Reading a Cysteine-Centered Site: Questions on a Designed Minibinder

What does a binder meet at this site? Its most distinctive residue is a cysteine on a strand, followed by a glycine and a second cysteine. Beside this strand lie exposed backbone, a greasy patch and a cluster of arginines. The target is the bacterial UPF0303 protein NT01EI_1570, and the binder is a 74-residue minibinder. Structures and outcomes alike are computed, not measured: each verdict on binding reflects how a structure prediction model rated the interface. Whether any design really binds is unknown.

Target sequence: MSSEEALARLAAEEQQLQFTLFNPDTAWQLGCALRQEAGRRGLHVTIDIQFAGQTLFHCAMPGTSPDNAEWIRRKRNVVLRFQRSSYAMGMRLTLRNTTLEAFYGLDPADYASQGGSFPLRIVNCGCVGAISVSGAPQLDDHLLVSEVIARFLGINQ
Starting binder sequence: MSREELQRKFNKLYQAYQENGADSEEFKKAFEEFRKALQELEESGDDDDEDDVEFRYKYRKYLRYFARNGLFNQ

Folding the sequences together gives this model.
């Protein structure tokens, strides 16, 4: 599989994960599911769900630090700007042999292209927020979020 | 969807917001038209084109602003 084909496949898989309804109760249920699954995987993460600028869920598991919340803010900024997971954006930048700063002029103090933040998409509306974790290696952060969302929505991937 | 057509739908939306408020049927209709147009434009967007990314992001921010007024929380 070529690198461009891998990017396209990831984008298509991410596009499938859309909510038909998202309110504070949804955020609570999803956030609790993320915390439970992180525990099951032996991961220690901070979890954050933000909808249209409003934090609807924030949980710091034991063993995390304020740096994790700062990583979440920077990863979320990538998701909100590009409407791609921070993991997918990192893969794209690597394939283009560039960085957010070099190509887009974005300050690395405010943007991070490591996995762990995922677009909160609503059917027929697109990305209106982000669902994020920080505390594990970037692929583990990304897979925790994407797989829990898929299970929450009942979507086989 | 052209950038000019999206801008026209946004202007109509903003005018409906100012004149009729977010609870009005005029605003809700204009918001649906703007939302669909933006989604269409984003589906054809080129992430390797910095100007295209910037243009899409500008209008996505406006959509998110209006979303926080409860249009999707029901």
């Amino acid at each position: 599989m070529s690198s461009e084909e891998a990017l396209a496949r990831l984008a298509a898989e991410e596009q499938q994960l859309q909510f038909t309804l998202f309110n504070p109760d949804t955020a609570w249920q999803l956030g609790c599911a993320l915390r439970q699954e992180a525990g099951r995987r032996g991961l220690h993460v901070t979890i954050d769900i933000q909808f249209a600028g409003q934090t609807l869920f924030h949980c710091a598991m034991p063993g995390t630090s304020p740096d994790n919340a700062e990583w979440i803010r920077r990863k979320r900024n990538v998701v909100l700007r590009f409407q791609r997971s921070s993991y997918a954006m990192g893969m794209r930048l690597t394939l283009r042999n560039t960085t957010l700063e070099a190509f887009y002029g974005l300050d690395p103090a405010d943007y991070a292209s490591q996995g762990g933040s995922f677009p909160l998409r609503i059917v027929n509306c697109g990305c209106v927020g982000a669902i994020s974790v920080s505390g594990a290696p970037q692929l583990d952060d990304h897979l925790l979020v994407s797989e829990v969302i898929a299970r929450f929505l009942g979507i086989n991937q | 969807m052209s950038r000019e057509e999206l801008q026209r739908k946004f202007n109509k939306l903003y005018q409906a917001y100012q004149e009729n408020g977010a609870d009005s049927e005029e605003f809700k209709k204009a918001f649906e038209e703007f939302r669909k147009a933006l989604q269409e434009l984003e589906e054809s967007g080129d992430d390797d084109d910095e100007d295209d990314v910037e243009f899409r992001y500008k209008y996505r921010k406006y959509l998110r602003y209006f979303a926080r007024n409860g249009l999707f929380n029901q």

The cysteines are target Cys125 and Cys127. The binder lays its second and third helices over them, and the loop between those helices carries acids toward the target's arginines. The starting design is the first current lead, and each candidate is compared with the lead of its moment.

1. Problem: Binder Arg60, on helix 3, hydrogen-bonds to target Gln83 and to the backbone of Cys125 and Cys127, and lies against Gln83 and Gly126. The swap is Arg60Leu. Is it predicted to improve, impair or maintain binding?
Solution: It likely impairs binding, by a large margin. The model finds no placement it trusts, so new contacts can't be read. A plausible reason is that leucine cannot make arginine's hydrogen bonds.

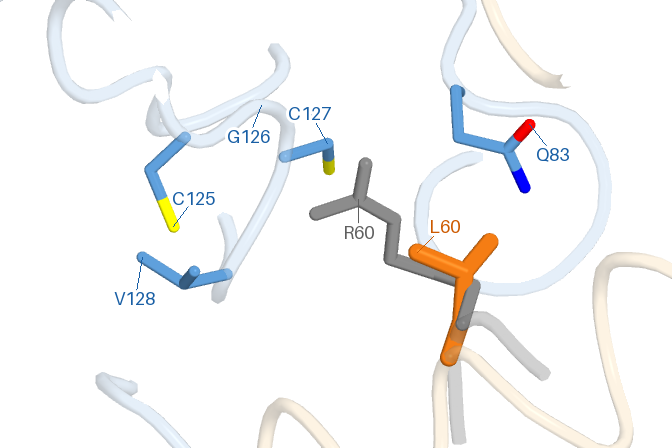
Close-up of Arg60Leu near target Gln83, Cys125, Gly126, Cys127 and Val128, with the old side chain gray, the new one orange and the target blue. Dashes in these pictures mark polar contacts in a single prediction; the text counts only contacts that most of the models share.

2. Problem: Binder Asp48, in the loop before helix 3, forms salt bridges with target Arg92 and Arg96. The swap is Asp48Glu. Is this candidate predicted to retain less affinity than the current lead?
Solution: Yes, far less by the model's estimate. The binder's position becomes uncertain, leaving no dependable contacts to compare. Glutamate keeps the negative charge but is longer, so the fit of the longer side chain may be the trouble.

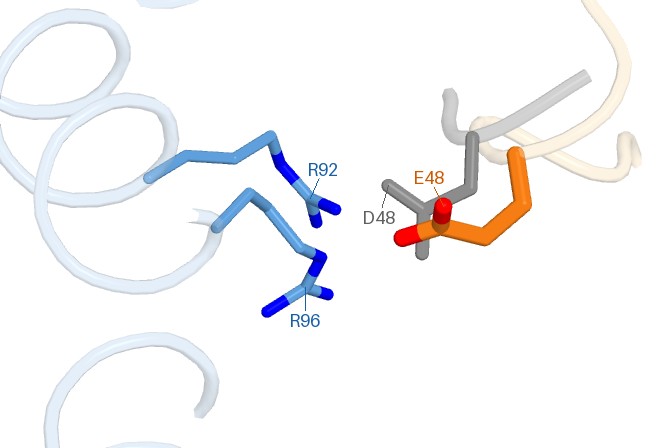
Asp48Glu near target Arg92 and Arg96, with the variant laid onto the earlier design's pose.

3. Problem: Two helix 3 swaps come together, Val53Ile and Tyr57Ala. Binder Val53 rests on target Phe82, while Tyr57 covers Leu80 and Arg81. Does the pair reduce the binder's predicted affinity?
Solution: Yes, the prediction is plainly worse. Ile53 touches target Phe82 and Tyr104, but Ala57 only grazes Arg81. Elsewhere, binder Glu42 and Arg60 lose their hydrogen bonds to Gln83. Alanine's lack of a ring may explain the lost cover, though the pair cannot show which swap does the harm.

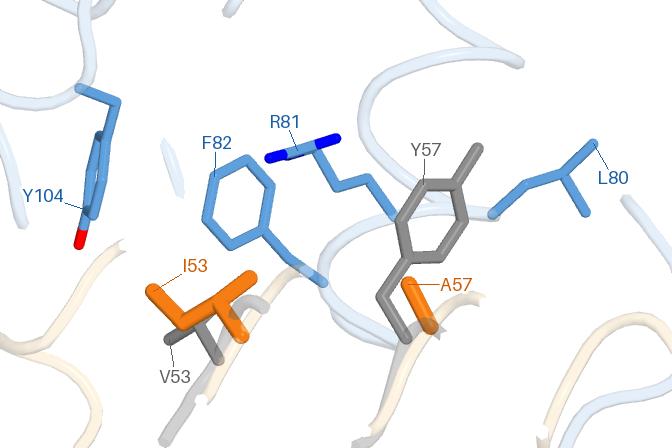
Close-up of Val53Ile and Tyr57Ala near target Leu80, Arg81, Phe82 and Tyr104.

4. Problem: Binder Tyr57 still covers target Leu80 and Arg81 in the current lead. Claim: the Tyr57Asn variant is predicted to be a better binder than that lead. Agree or disagree?
Solution: Disagree; it is expected to bind far worse. No reliable arrangement emerges from the model. Asparagine is smaller, more polar and has no aromatic ring, so it probably covers this patch poorly.

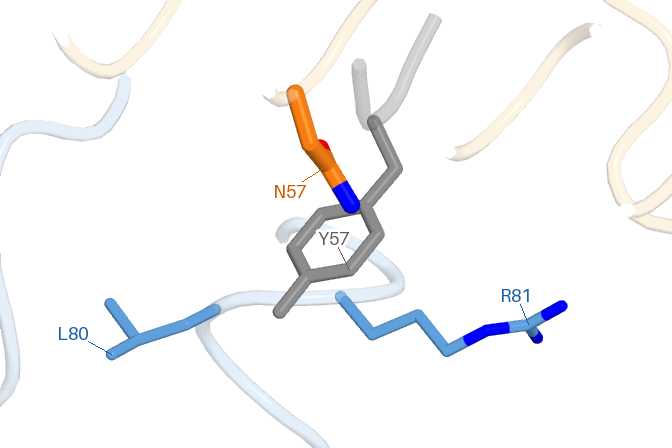
Close-up of Tyr57Asn near target Leu80 and Arg81.

5. Problem: Tyr57Trp and Leu63Trp come together on helix 3. Binder Tyr57 covers target Leu80 and Arg81, and Leu63 rests on Cys125. With both swaps in place, would the binder be predicted to hold the target more firmly?
Solution: No, much less firmly, the model suggests. It gives no pose worth trusting for either tryptophan. Two larger side chains may crowd the interface, but the swaps are not separated, so neither can be singled out.

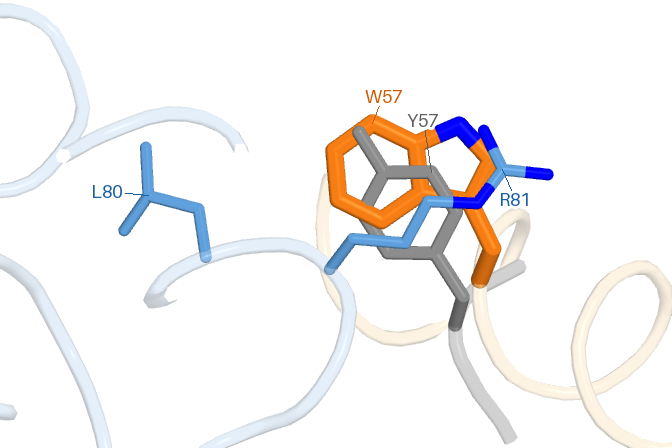
Close-up of Tyr57Trp near target Leu80 and Arg81.

6. Problem: Binder Arg35, on helix 2, hydrogen-bonds to the backbone of target Asn124 and packs against Asn124 and Cys125. The swap is Arg35Thr. Is it predicted to improve, impair or maintain binding?
Solution: It likely maintains binding, and the current lead stays. Thr35 keeps only its contact with target Cys125, and the hydrogen bonds from binder Glu42 and Arg60 to Gln83 disappear. The contacts alone don't explain why so much loss costs so little.

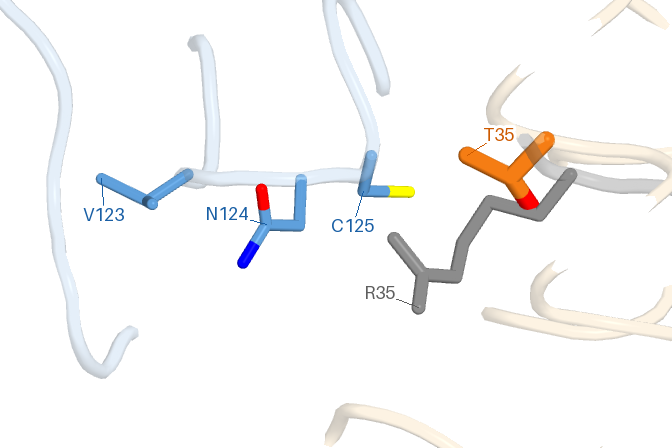
Close-up of Arg35Thr near target Val123, Asn124 and Cys125.

7. Problem: Binder Glu50, at the start of helix 3, makes only slight contact with target Phe103 and Tyr104. The swap is Glu50Asn. Is this candidate predicted to retain less affinity than the current lead?
Solution: No, it is predicted to hold more, and Asn50 is carried forward. The new side chain settles against target Tyr104, even as binder Gln39 and Phe72 lose contacts with Asn124 and Cys125. Removing a negative charge may suit this spot.

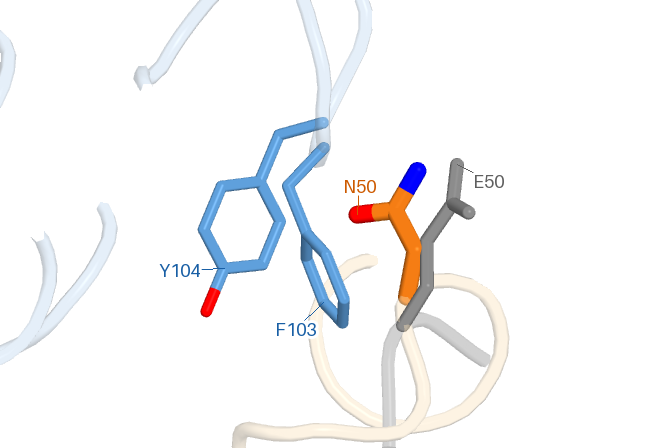
Close-up of Glu50Asn near target Phe103 and Tyr104.

8. Problem: Binder Glu54, one turn along helix 3, only brushes target Arg81 in the current lead. The swap is Glu54Asp. Does it reduce the binder's predicted affinity?
Solution: Yes, it reduces it greatly, by the model's reckoning. The complex is no longer placed with confidence. Aspartate has the same charge on a shorter side chain, so reach toward the arginine may matter, although the slight starting contact hardly accounts for so large a drop.

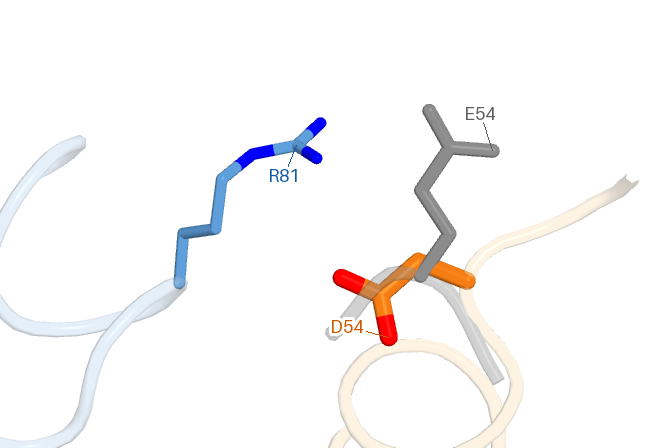
Glu54Asp near target Arg81, with the variant laid onto the earlier design's pose.

9. Problem: Binder Arg35 still bonds to the backbone of target Asn124 and packs on Asn124 and Cys125. Claim: the Arg35Ile variant is predicted to be a better binder than the current lead. Agree or disagree?
Solution: Disagree; it is predicted to bind worse. Ile35 touches only target Cys125. Binder Asp47 gains a salt bridge with Arg92, but Arg64 loses its hold on Leu80. Isoleucine's side chain cannot hydrogen-bond, which may contribute.

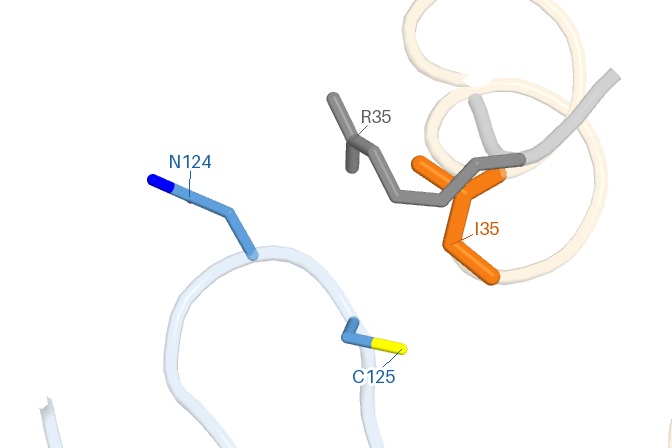
Close-up of Arg35Ile near target Asn124 and Cys125.

10. Problem: Binder Leu63, mid-helix 3, lightly touches target Cys125 and Val128. If it were replaced through Leu63Ile, would the binder be predicted to hold the target more firmly?
Solution: No, far less firmly in the prediction. Ile63 makes the same light contacts, but binder Arg64 loses its hydrogen bond and packing at Cys127, and binder Arg56 ends up near target Arg84. Repulsion between those like charges may add to the cost.

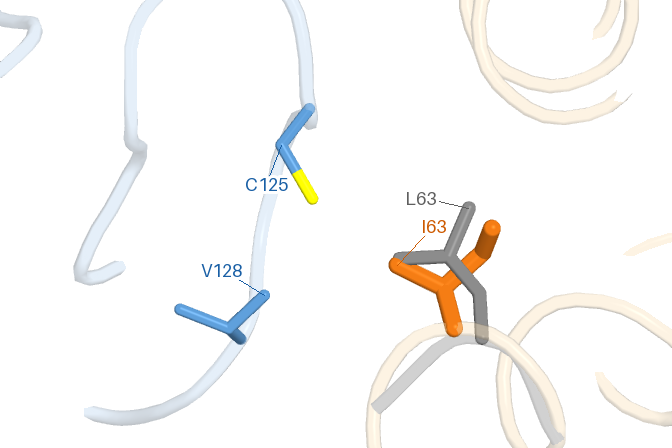
Close-up of Leu63Ile near target Cys125 and Val128.

11. Problem: Binder Phe72, near the end of helix 3, packs on target Asn23 and Phe51. The swap is Phe72Tyr. Is it predicted to improve, impair or maintain binding?
Solution: It likely maintains binding, so the swap is not adopted. Tyr72 moves to target Pro24 and Leu56 and hydrogen-bonds to Gln54. Tyrosine stays aromatic while adding a polar group, so the new contacts may offset the lost ones.

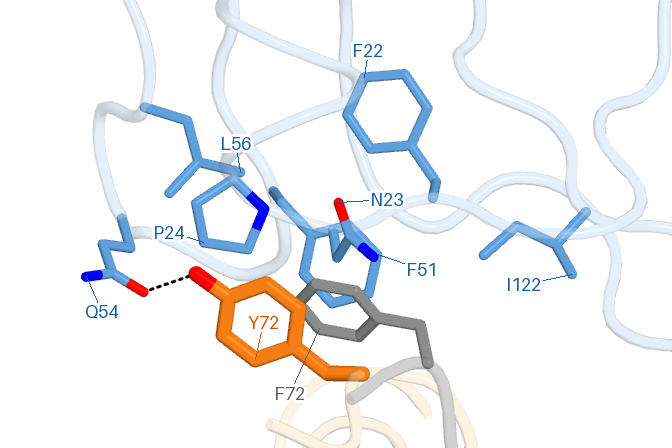
Close-up of Phe72Tyr near target Phe22, Asn23, Pro24, Phe51, Gln54, Leu56 and Ile122.

12. Problem: Binder Asn73, in the tail after helix 3, has no lasting contact with the target. The swap is Asn73Gln. Is this candidate predicted to retain less affinity than the current lead?
Solution: No, it is predicted to retain about the same, and the lead is unchanged. Gln73 finds no lasting contact either. One polar, uncharged side chain replaces another away from the target, so little change is unsurprising.

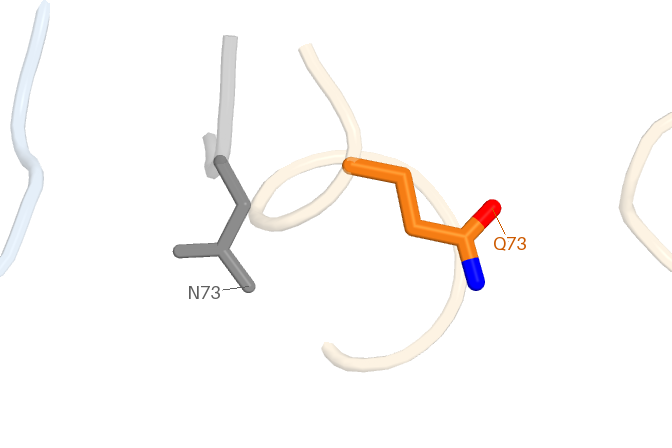
Asn73Gln with the old binder laid onto the new pose; no target residue is close enough to be drawn.

13. Problem: Binder Arg35 returns, with its hydrogen bond to the backbone of target Asn124 and its packing on Asn124 and Cys125. The swap is Arg35Ser. Does it reduce the binder's predicted affinity?
Solution: No, it is predicted to raise it, and Ser35 joins Asn50 in the current lead. Ser35 keeps the hydrogen bond without the packing. Binder Gln39 now bonds to the Asn124 backbone too, and Arg60 to that of Cys127, while Glu42 loses Gln83. A small polar side chain may simply fit better here.

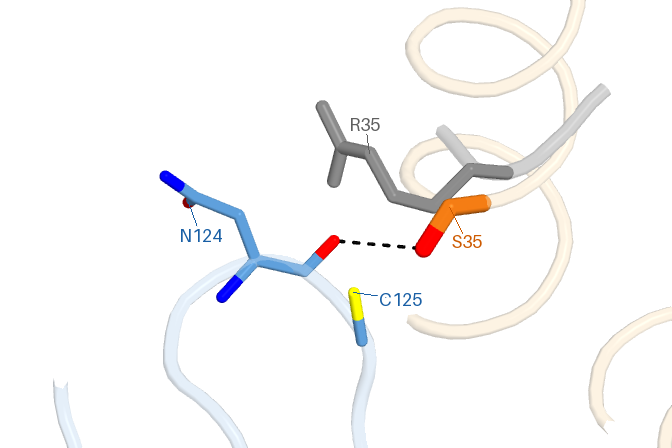
Close-up of Arg35Ser near target Asn124 and Cys125.

14. Problem: Binder Asn50 packs on target Tyr104. Claim: the Asn50Asp variant is predicted to be a better binder than the current lead. Agree or disagree?
Solution: Disagree; the model expects it to bind worse. Asp50 packs on the same tyrosine, so the contacts do not show why. Its negative charge is the likeliest suspect, in keeping with the gain when Glu50 gave way to asparagine.

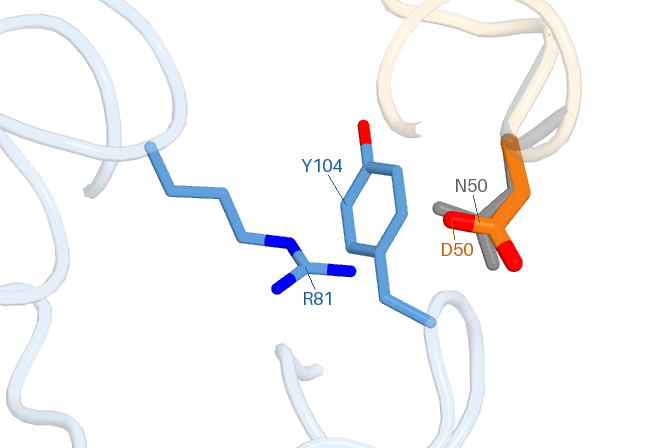
Close-up of Asn50Asp near target Arg81 and Tyr104.

15. Problem: Arg60Leu and Arg64Lys come together. Binder Arg60 packs on target Gln83 and Gly126 and bonds to the backbone of Cys125 and Cys127. Arg64 bonds to the backbone of Leu80 and Cys127 and packs on Leu80, Cys127 and Val128. With both swaps, would the binder be predicted to hold on more firmly?
Solution: No, far less firmly, according to the prediction. Leu60 leans on target Leu80 and Lys64 on Ala52, and the arginines' backbone bonds are gone. New hydrogen bonds from binder Gln39 do not make up for it. Leucine's inability to hydrogen-bond probably hurts, but the share due to lysine is unknown.

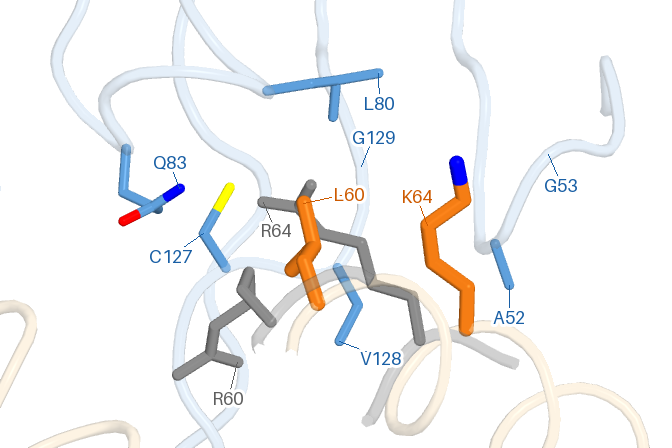
Close-up of Arg64Lys and Arg60Leu near target Ala52, Gly53, Leu80, Gln83, Cys127, Val128 and Gly129.

16. Problem: Val53Ile and Arg68Phe come together on helix 3. Binder Val53 packs on target Phe82; Arg68 packs on Ala52 and hydrogen-bonds to its backbone. Is the pair predicted to improve, impair or maintain binding?
Solution: It likely improves binding, and both swaps are carried forward. Ile53 rests on target Tyr104, while Phe68 spreads over Phe51, Ala52, Gln54 and Leu56. Binder Glu42 regains its hydrogen bond to Gln83, and Asp47 gains a salt bridge with Arg92. An aromatic ring plausibly suits this largely greasy patch, but the gain belongs to the pair.

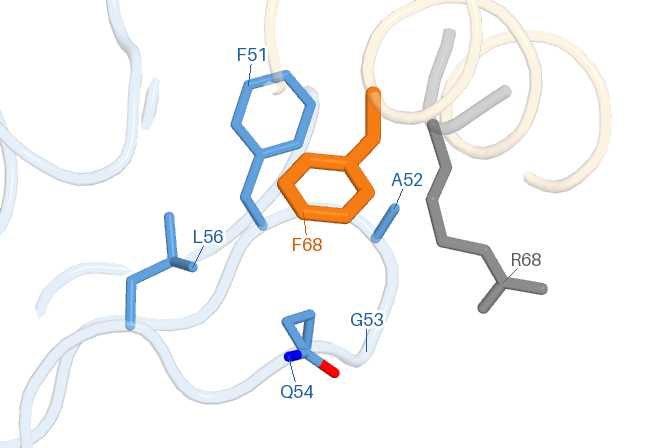
Close-up of Arg68Phe near target Phe51, Ala52, Gly53, Gln54 and Leu56.

17. Problem: Ser35Ile and Tyr57Ala come together. Binder Ser35 hydrogen-bonds to the backbone of target Asn124, and Tyr57 covers Leu80 and Arg81. Is this candidate predicted to retain less affinity than the current lead?
Solution: Yes, much less in the model's view. Ile35 packs on target Cys125 and Ala57 barely reaches Arg81. Binder Gln39 also loses its bond to the Asn124 backbone. Losing both a polar group and an aromatic ring may explain the drop, though the two effects cannot be separated.

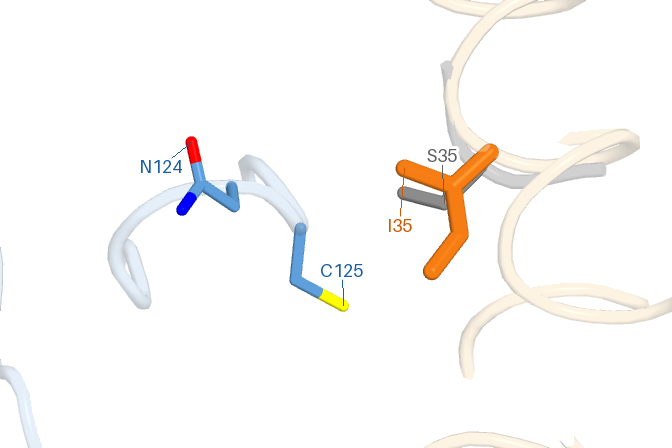
Close-up of Ser35Ile near target Asn124 and Cys125.

The current lead after this last candidate is the overall best. It carries Arg35Ser, Glu50Asn, Val53Ile and Arg68Phe, and is predicted to bind far better than the starting design.

Final binder sequence: MSREELQRKFNKLYQAYQENGADSEEFKKAFEEFSKALQELEESGDDDDNDDIEFRYKYRKYLRYFAFNGLFNQ

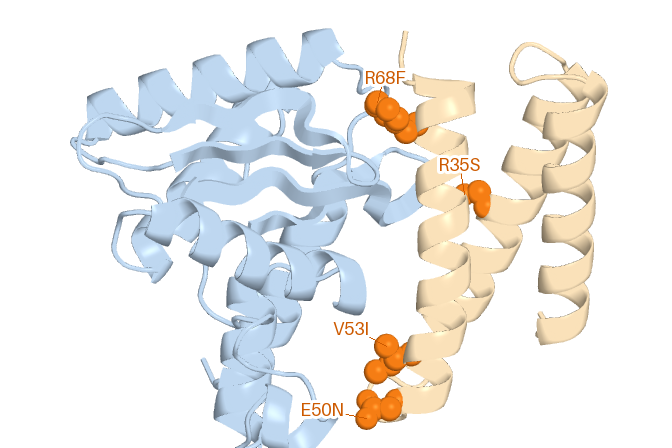
The whole final complex, with the target pale blue, the binder pale orange and the side chains that differ from the start shown as orange spheres.

What, then, does this target want from a binder? Around its cysteine strand, the predictions favor side chains that hydrogen-bond to exposed backbone. Arginine at binder position 60 does this, and leucine fails there both alone and in a pair. Arg64 does similar work, though lysine was tried only alongside Arg60Leu. At position 35, small, polar serine is favored; isoleucine fares worse, and threonine roughly matches the original arginine.

Over target Leu80 and Arg81, the predictions favor keeping Tyr57. Asparagine alone is very costly, while alanine and tryptophan appear only in losing pairs. Leu63 is also best kept, since even isoleucine is predicted to be much worse. Phenylalanine at 68 looks promising over the patch around Phe51, but it arrived with Ile53, so the credit is shared. Position 72 accepts phenylalanine or tyrosine, and position 73 tolerates asparagine or glutamine.

Facing the arginines, both charge and length seem to count: aspartate at 48 and glutamate at 54 are each favored over the other acid. Yet more negative charge is not always better, because position 50, beside Tyr104, favors neutral asparagine over either acid. The changes to avoid are those that strip hydrogen bonds from the cysteine strand, uncover Leu80 and Arg81, or alter the length of the acids at 48 and 54.